The site on this Streptomyces DUF4440 domain-containing protein posed a problem of mixed chemistry. Its strands, loops and helices presented aromatic and aliphatic side chains alongside amides and arginines, so a binder had to cover greasy surface without leaving polar groups stranded. The binder was a nanobody, numbered here sequentially along its chain. Every structure and binding effect described was predicted by computation, not measured.

Target sequence: MSTIATTTDAAAVRALFEANSRAWGDTEAFAGTFTEDADYVTFFGGRMTGRHAIAEGHRGLFEGVLKGSRLYAEIEDLAFPAPGIALVHSRGAVLKGKRTRPSARALSVQTYVMTRGADGRWLIRVFQNTRHRPRVEAFSNWLAHRFGPRGK

Starting nanobody: QVQLVETGGGSVQAGDSLTLSCAASERSAPIYLVGWYRQVPGKEREPVAALRVYGGSTNYADSVEGRFTISRDNAKNTMYLRMSSLKPEDTAVYYCAAGIWLGMAGDKVYWGQGTQVTVSS

A model of the two together, with the target as the first chain:
């Protein structure tokens, strides 16, 4: 039986989701949406532990290859499995140029665990990104696909 | 922008060893995947070896397993392909490749310019 969330909690969680999306490109604002001890799991299984590591893992990207990009993100499901804990599933992609929608191929799916701290503020405690690529072949075949002519 | 530069190619005799190097030119987004491919003229590039940076797992093409070793240095500036017991069929242009993590944007593959390896019988 899921916990019934207050209107205030659901609004706060959606505001956090939107604030994280708007902070894309701003290293300190982006990292600030995570708890101090947050876990960020990449689609390839890498892990950044803690707000500082999350900031440093994105700083070069935001200053370089992702400069000027924007985050497209959309909540698919929101649940409150326990008091002060939210589970968010979303679809998202990074947009460049004048694009307002991602291609279907660019979409990935995300899971967030958000927590309300003792001060009542909601922050992201766990984030995981998974690419939307069912039927990816075994590791060696997946590598061939990524490094083959189509990967250029 | 990441630039990859291969060195270490050349002409050798069957049975010899050769080590290829691939240097990344600048700091950038984290490399999470490194690989070597080769191409014989008139054929498509084929994978030779791959290394996942996280976890350290490696994969090799059947034709080179046991003879070739992929590695990288810890500073992530240089990766290597050590080739031993070379055969004439190993003759090809060898390309290094790197998968660069781009956050939620996914990744991007960068290729080196290639280095020729020629193995004479």
């Amino acid at each position: 039986m899921s916990t019934i969330a207050t209107t205030t909690d659901a609004a706060a969680v959606r505001a956090l989701f939107e604030a994280n999306s708007r902070a894309w490109g701003d290293t300190e604002a982006f990292a600030g949406t995570f708890t101090e001890d947050a876990d960020y799991v990449t689609f390839f299984g890498g892990r950044m532990t803690g707000r500082h590591a999350i900031a440093e893992g994105h700083r070069g990207l935001f200053e370089g290859v992702l400069k000027g990009s924007r985050l497209y993100a959309e909540i698919e499901d929101l649940a409150f499995p326990a008091p002060g804990i939210a589970l968010v599933h979303s679809r998202g992609a990074v947009l460049k140029g004048k694009r307002t929608r991602p291609s279907a191929r660019a979409l990935s799916v995300q899971t967030y665990v958000m927590t309300r701290g003792a001060d009542g503020r909601w922050l992201i405690r766990v984030f995981q990104n998974t690419r939307h690529r069912p039927r990816v072949e075994a590791f060696s075949n997946w590598l061939a696909h990524r490094f083959g002519p189509r990967g250029k | 922008q990441v630039q990859l530069v291969e060195t270490g190619g050349g002409s050798v005799q069957a049975g010899d060893s050769l080590t290829l190097s691939c240097a990344a030119s600048e700091r950038s987004a984290p490399i999470y995947l490194v690989g070597w491919y080769r191409q014989v003229p008139g054929k498509e590039r084929e994978p030779v070896a791959a290394l996942r940076v996280y976890g350290g797992s490696t994969n090799y093409a059947d034709s080179v397993e046991g003879r070739f070793t992929i590695s990288r240095d810890n500073a992530k500036n240089t990766m290597y392909l050590r080739m031993s017991s070379l055969k004439p069929e190993d003759t090809a242009v060898y390309y290094c490749a790197a998968g660069i993590w781009l956050g939620m944007a996914g990744d991007k593959v960068y290729w080196g310019q290639g280095t020729q390896v020629t193995v004479s019988s």

At the outset, the nanobody's CDR3 loop lay against the target's strands and nearby loops, while parts of CDR1, CDR2 and the framework met a helix near the target's C terminus. Each step made replacements in the working design, the best nanobody up to that point.

Step 1 changed arginine 52 to threonine in CDR2 and aspartate 107 to glutamate in CDR3. Arg52 had grazed the target's Trp142, while Asp107 lay against its Phe43 and formed salt bridges with its Arg131 and Arg146. Predicted binding was reduced, and the pair was dropped. No reliable pose emerged, though the longer glutamate may have misplaced the charge.

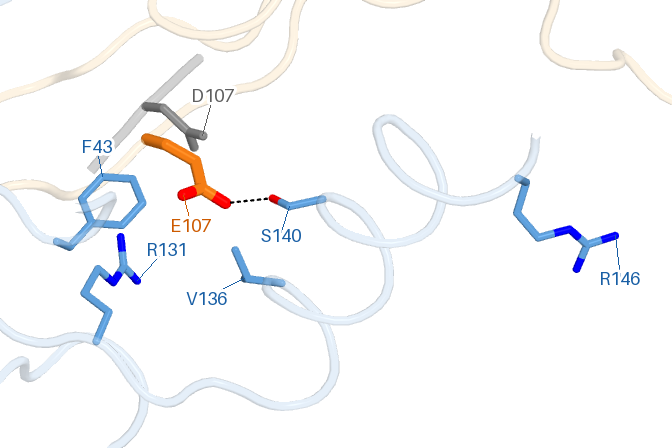
Aspartate 107 to glutamate, with the old side chain gray, the new one orange, and target residues including Phe43, Arg131 and Arg146 blue. Throughout, dashed lines are the polar contacts of just the one model drawn; the text follows the consensus of the predictions, so the two can differ.

Step 2 took alanine 29 to methionine in CDR1 and arginine 52 to phenylalanine. Ala29 had no steady partner, and Arg52 only brushed the target's Trp142. Predicted binding was essentially unchanged, so the starting design stayed. Met29 remained free, and Phe52 reached the target's Phe44 without evident benefit.

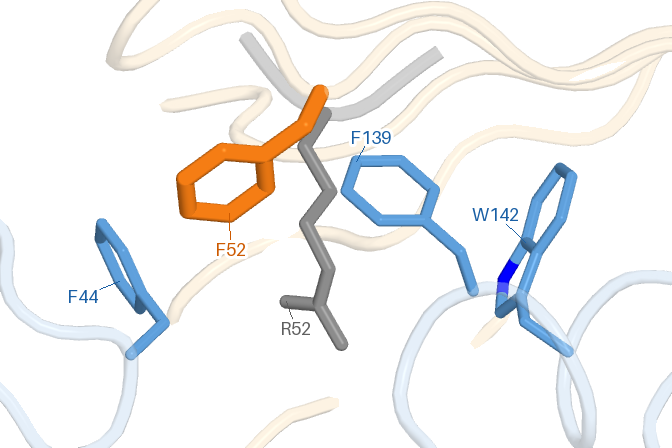
Arginine 52 to phenylalanine, with the target's Phe44, Phe139 and Trp142.

Step 3 changed leucine 33 to glutamate in CDR1 and tryptophan 101 to tyrosine in CDR3. Leu33 had rested on the target's Phe139, Trp142 and Leu143, and Trp101 on its Tyr40, Thr42, Phe43, Phe44, Met48, His58 and Leu61. Computed binding went down sharply, and neither replacement was kept. The variant could not be placed with confidence. A charge among hydrophobic residues and a smaller ring could both have been costly.

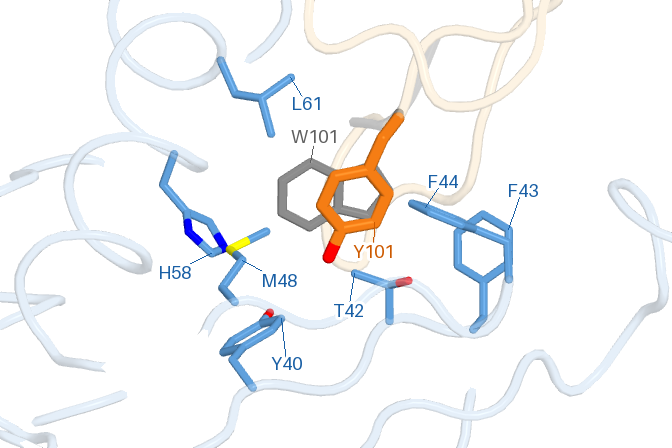
Tryptophan 101 to tyrosine, with the target's Tyr40, Phe43, Phe44 and His58.

Step 4 changed methionine 104 to phenylalanine and glycine 106 to threonine, both in CDR3. Met104 had occupied a pocket formed by the target's Trp24, Leu71, Gly92, Gln110 and Phe127, and Gly106 skimmed its Phe43. Predicted affinity increased, and this became the working design. Phe104 kept the pocket contacts and added the target's Ala93 and Val94, while Thr106 lightly touched Phe43 and Val94. The binder's Ala105 traded its contact with Val94 for a backbone hydrogen bond to the target's Arg131. The rigid ring probably filled the pocket better, although threonine may also have steadied the loop.

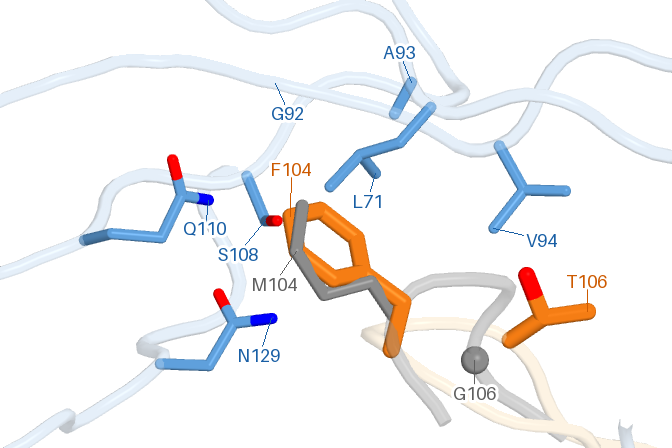
Methionine 104 to phenylalanine and glycine 106 to threonine, with the target's Leu71, Ala93, Val94 and Gln110.

Step 5 took glycine 35 to glutamine in CDR1 and glycine 55 to arginine in CDR2. Neither glycine had a lasting target contact. The variant outperformed the working design in silico and replaced it. Gln35 just reached the target's Phe139, and Arg55 found no partner. The pose shifted, however, bringing the binder's Pro47 onto the target's Trp142, Ala50 onto Phe139, and Asp107 into a salt bridge with Arg135. The benefit may therefore have been indirect.

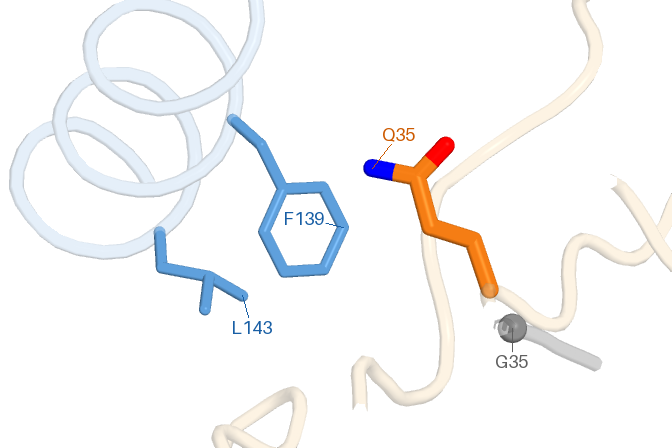
Glycine 35 to glutamine, with the target's Phe139 and Leu143.

Step 6 changed phenylalanine 104 to tyrosine and alanine 105 to valine. Phe104 had filled the pocket, and Ala105 lay against the target's Arg131. Predicted affinity decreased, and the pair was set aside. Tyr104 hydrogen-bonded to the target's Gln110 but lost Phe127, while Val105 added the target's Phe43, Ser108 and Asn129. Burying a hydroxyl may have cost more than the new bond returned.

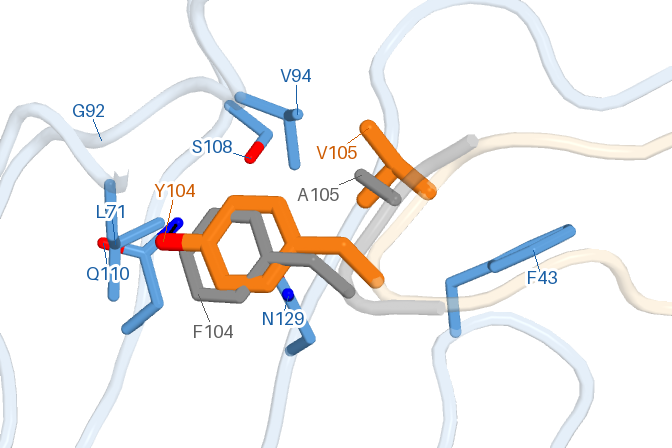
Phenylalanine 104 to tyrosine and alanine 105 to valine, with the target's Phe43, Ser108, Gln110 and Asn129.

Step 7 paired arginine 52 to leucine with phenylalanine 104 to leucine. Arg52 by then rested on the target's Val136, and Phe104 sat in the pocket. Predicted binding was greatly reduced, and the working design stood. Leu52 made no steady contact. Leu104 gained a backbone hydrogen bond to the target's Asn129 but lost its Trp24, Gly92, Gln110 and Phe127, suggesting an underfilled pocket. The salt bridge to the target's Arg135 also disappeared.

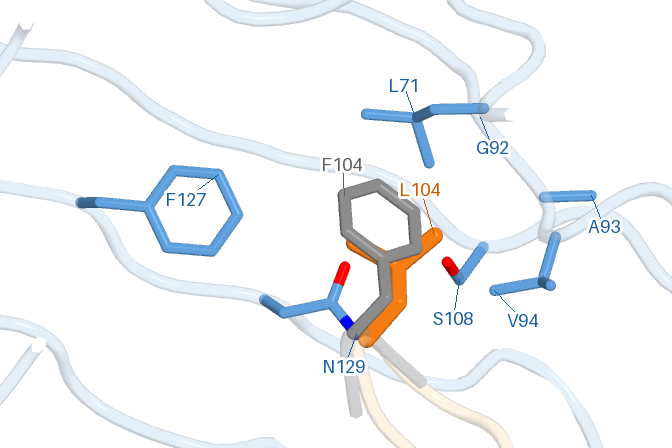
Phenylalanine 104 to leucine, with the target's Leu71, Val94, Phe127 and Asn129.

Step 8 changed alanine 105 to valine and aspartate 107 to arginine. Both old residues had engaged the target's Arg131, and Asp107 also met its Phe43 and Arg135. The variant underperformed badly in silico and was discarded. It had no dependable pose. Since Val105 had allowed one in step 6, repulsion between Arg107 and the target's arginines was the likelier cause.

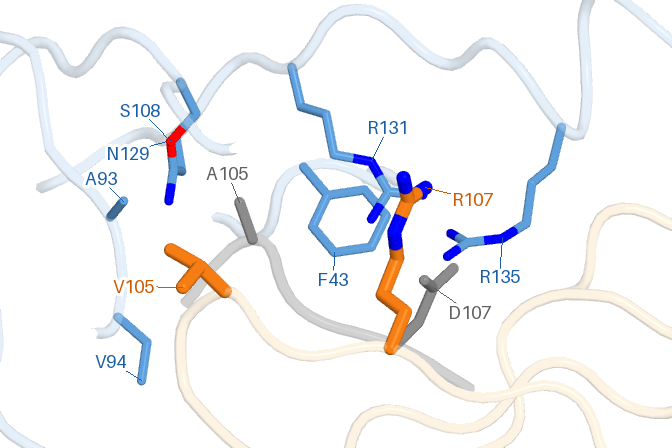
Alanine 105 to valine and aspartate 107 to arginine, laid onto the earlier design's pose, with the target's Phe43, Arg131 and Arg135.

Step 9 took tyrosine 54 to asparagine and arginine 55 to proline in CDR2. Tyr54 had covered the target's Phe44 and Gly46, whereas Arg55 was free. Computed binding went down, and neither was retained. Asn54 held only Gly46, and Pro55 had no partner. Either the lost aromatic contact or proline's restriction of the backbone could have been responsible.

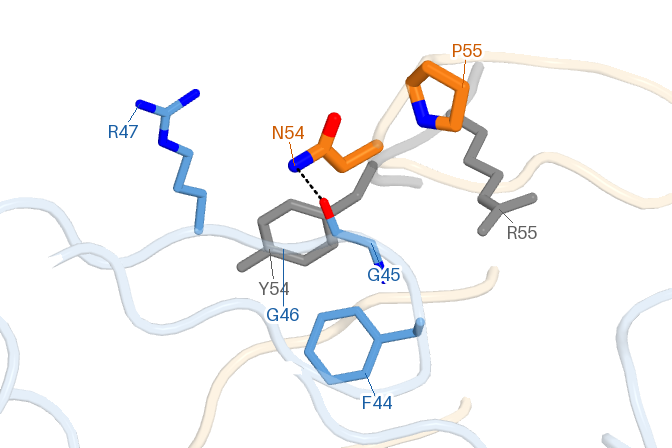
Tyrosine 54 to asparagine and arginine 55 to proline, with the target's Phe44, Gly45, Gly46 and Arg47.

Step 10 changed tryptophan 101 to tyrosine and glycine 103 to alanine. Trp101 had spanned the patch around the target's Phe43, and Gly103 grazed its Leu61, Leu66 and Val94. Predicted affinity decreased, so both were dropped. Ala103 reached the target's Trp24, but Tyr101 gave up its Tyr40, Met48 and His58. A single ring seemed too small for this patch.

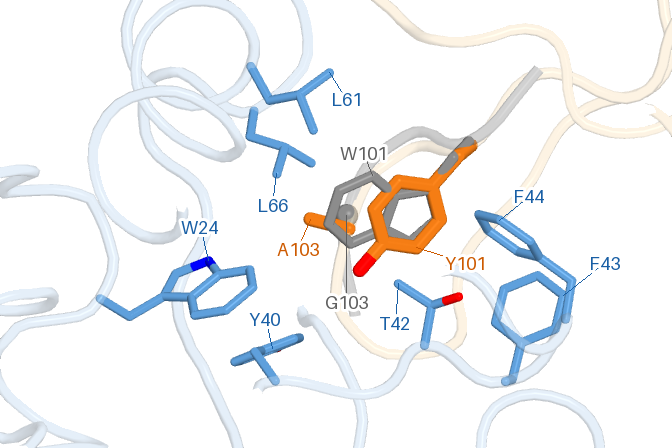
Tryptophan 101 to tyrosine and glycine 103 to alanine, with the target's Trp24, Tyr40, Phe43 and Leu61.

Step 11 combined phenylalanine 104 to serine with threonine 106 to glycine. Phe104 had lined the pocket, and Thr106 brushed the target's Phe43, Val94 and Arg131. Computed binding went down steeply, leaving the working design in place. Ser104 kept only the target's Trp24 and hydrogen-bonded to Asn129, while Gly106 skimmed Phe43. The pocket was probably left largely empty, and the loop perhaps looser.

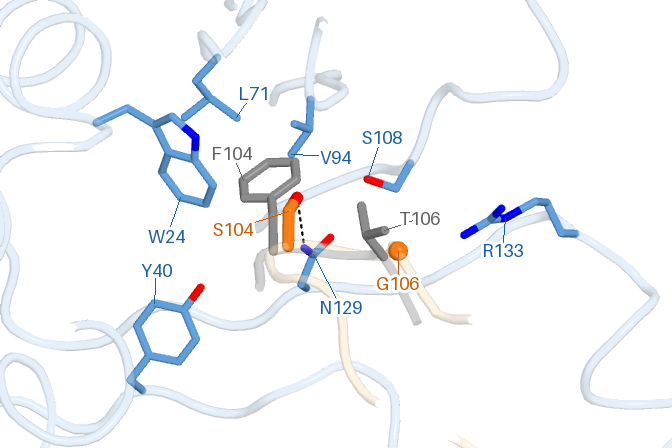
Phenylalanine 104 to serine and threonine 106 to glycine, with the target's Trp24, Leu71, Val94 and Asn129.

Step 12 changed glutamine 35 to valine and phenylalanine 104 to tryptophan. Gln35 had lightly touched the target's Phe139, with Phe104 in the pocket. This variant underperformed in silico and was not kept. Val35 met the target's Leu143, and Trp104 retained the pocket contacts while adding hydrogen bonds to the target's Gly92, Ser108 and Asn129. These local contacts did not explain the result. Elsewhere, the binder's Ala50 left Phe139 and its Asp107 lost Arg135, hinting at a cost to the wider fit.

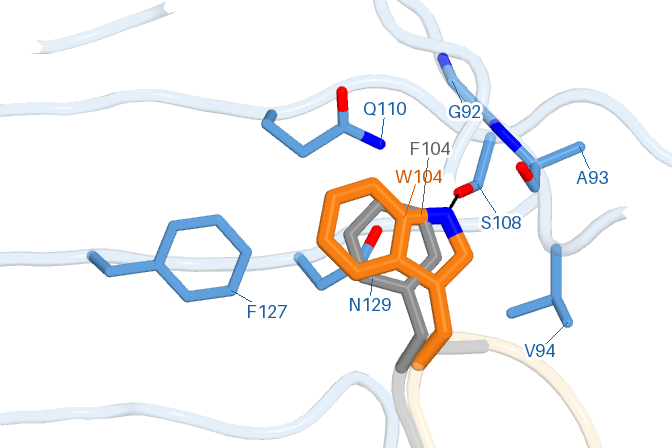
Phenylalanine 104 to tryptophan, with the target's Gly92, Ser108, Phe127 and Asn129.

Step 13 took tryptophan 101 to asparagine and phenylalanine 104 to asparagine. The old rings had occupied the target's Phe43 patch and its pocket, respectively. Predicted binding was severely reduced, and the pair was rejected. No trustworthy pose was found, plausibly because small amides could not replace so much hydrophobic surface.

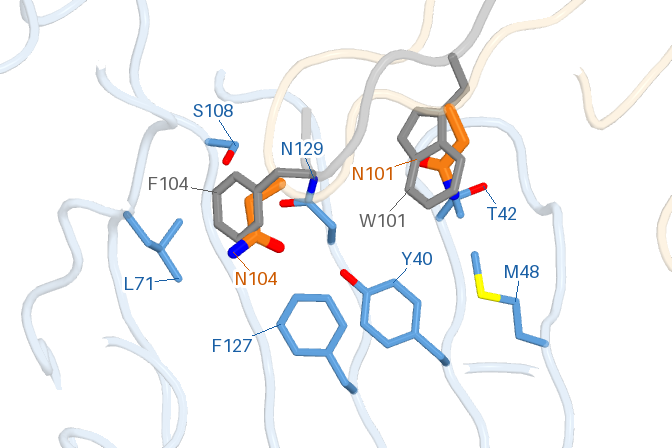
Tryptophan 101 to asparagine and phenylalanine 104 to asparagine, with the target's Tyr40, Met48, Leu71 and Phe127.

Step 14 changed proline 30 to isoleucine in CDR1 and glycine 99 to alanine in CDR3. Neither old residue had touched the target consistently. Predicted binding was improved, and both were carried forward. The pose shifted, and Ile30 settled on the target's Phe44, while Ala99 had no steady partner. The added hydrophobic contact may have helped, as may a stiffer CDR3.

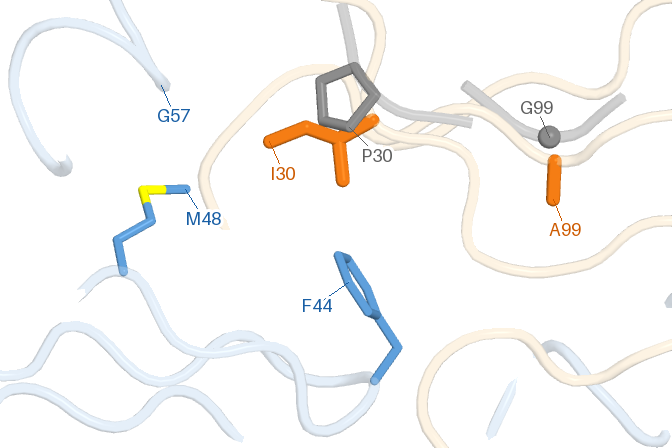
Proline 30 to isoleucine and glycine 99 to alanine, with the target's Phe44, Met48 and Gly57.

Step 15 returned glutamine 35 to glycine and phenylalanine 104 to methionine. Gln35 now rested on the target's Leu143, and Phe104 still held the pocket. Predicted affinity decreased, and the reversals were dropped. In a shifted pose, Gly35 only grazed the target's Phe139, and Met104 lost its Ala93 and Phe127 despite a new backbone hydrogen bond to Asn129. Looser packing at either position could have explained the decline.

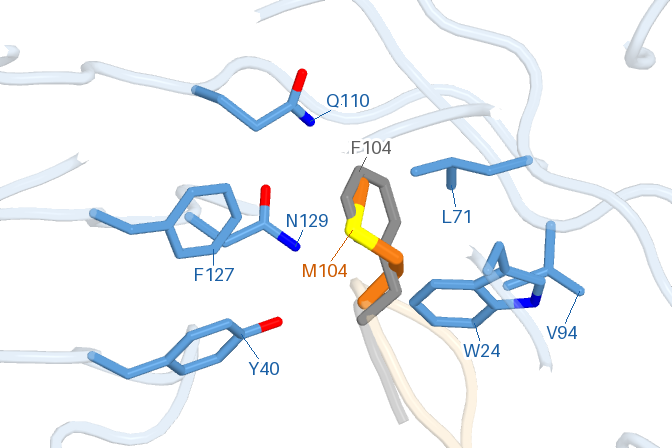
Phenylalanine 104 to methionine, with the target's Trp24, Leu71, Phe127 and Asn129.

Step 16 changed phenylalanine 104 to proline and aspartate 107 to glutamine. Phe104 had sat in the pocket, while Asp107 touched the target's Phe43 and paired with its Arg131. Computed binding went far down, and neither was adopted. Pro104 reached only the target's Trp24 and Val94, Gln107 had no steady contact, and the binder's Ala105 stopped packing against Arg131. Losing pocket filling and charge pairing together probably accounted for the size of the drop.

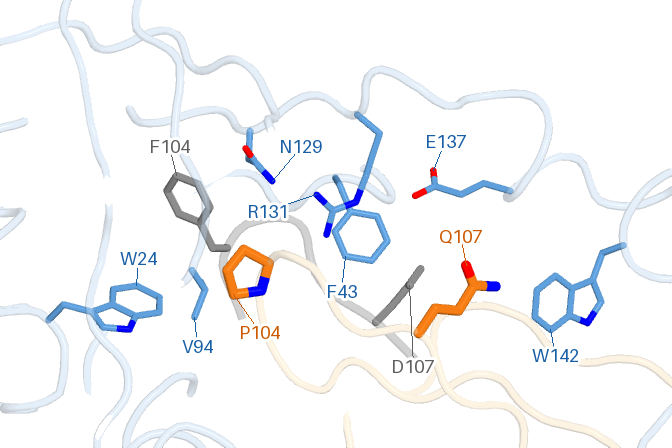
Phenylalanine 104 to proline and aspartate 107 to glutamine, with the target's Trp24, Phe43, Val94 and Arg131.

Step 17 took glutamine 35 to glycine and alanine 105 to phenylalanine. Gln35 had leaned on the target's Leu143, and Ala105 hydrogen-bonded through its backbone to the target's Arg131. The variant underperformed the working design in silico and was set aside. The pose moved, leaving Gly35 without a partner. Phe105 touched the target's Phe43, Leu107, Ser108 and Arg131, but both the hydrogen bond and the salt bridge to that arginine vanished, perhaps displaced by the ring.

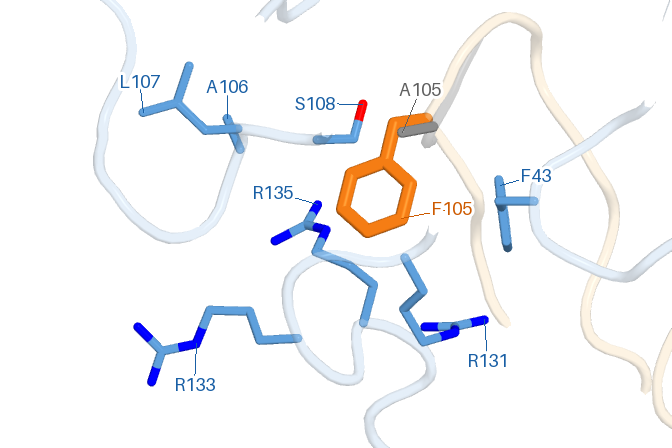
Alanine 105 to phenylalanine, with the target's Phe43, Leu107, Ser108 and Arg131.

Step 18 changed tyrosine 54 to phenylalanine and alanine 105 to tyrosine. Tyr54 had lain across the target's Phe44, Gly45 and Gly46, and Ala105 against its Arg131. Predicted binding was reduced, and the pair was not kept. Phe54 lost Gly45. Tyr105 preserved the Arg131 contacts, added the target's Ala93, Ala106 and Ser108, and hydrogen-bonded to the Ala106 backbone. The contacts offered no clear explanation.

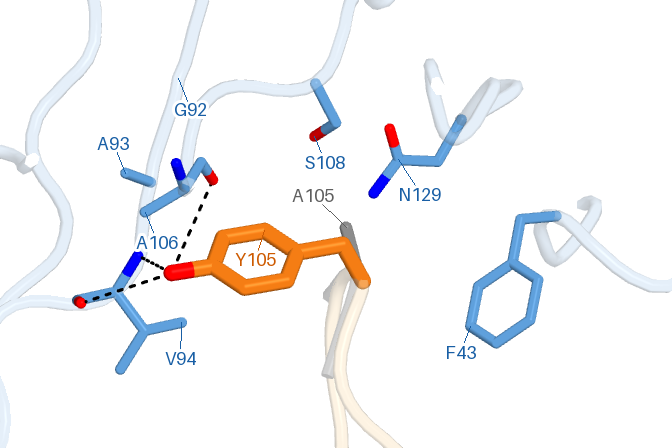
Alanine 105 to tyrosine, with the target's Ala93, Ala106 and Ser108.

The best design overall came from step 14, and it far outperformed the starting nanobody in silico. It carried Ile30, Gln35, Arg55, Ala99, Phe104 and Thr106, and its interface was predicted with confidence.

Final nanobody: QVQLVETGGGSVQAGDSLTLSCAASERSAIIYLVQWYRQVPGKEREPVAALRVYRGSTNYADSVEGRFTISRDNAKNTMYLRMSSLKPEDTAVYYCAAAIWLGFATDKVYWGQGTQVTVSS

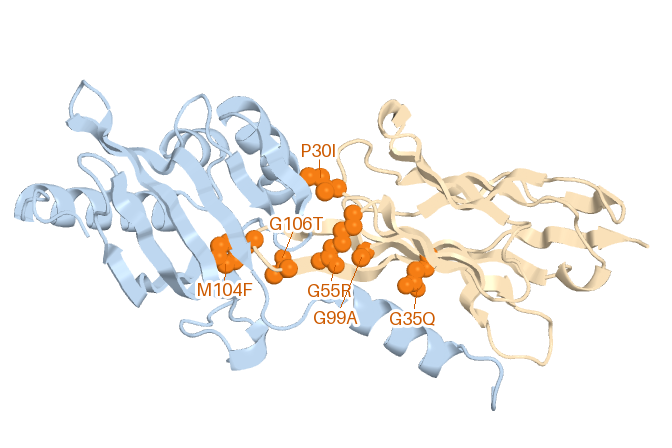
The whole final complex, with the target pale blue, the binder pale orange, and side chains that differ from the start as orange spheres.

Because replacements always came in pairs, the preferences at single positions remained inferences. The predictions favored an interface carried by CDR3: tryptophan at 101 across the target's Phe43 patch, phenylalanine at 104 in the pocket, and a small alanine at 105 with aspartate at 107 to engage the target's Arg131. Around this core, they favored the binder's Ile30, Tyr32 and Tyr54 covering the target's Phe44. In the best design, the binder's Gln35, Arg52 and Trp111 also met the target's Leu143, Glu137 and Phe147, respectively.

The predictions disfavored designs with a smaller residue at 101, a smaller, more polar or bulkier one at 104, or added bulk at 105. They also went against designs that lengthened, neutralized or reversed the acid at 107, put glutamate at 33, or gave up tyrosine at 54. Extra hydrogen bonds in the pocket repeatedly accompanied lower predicted affinity, and the modelled preference there was for a plain aromatic ring that fitted closely.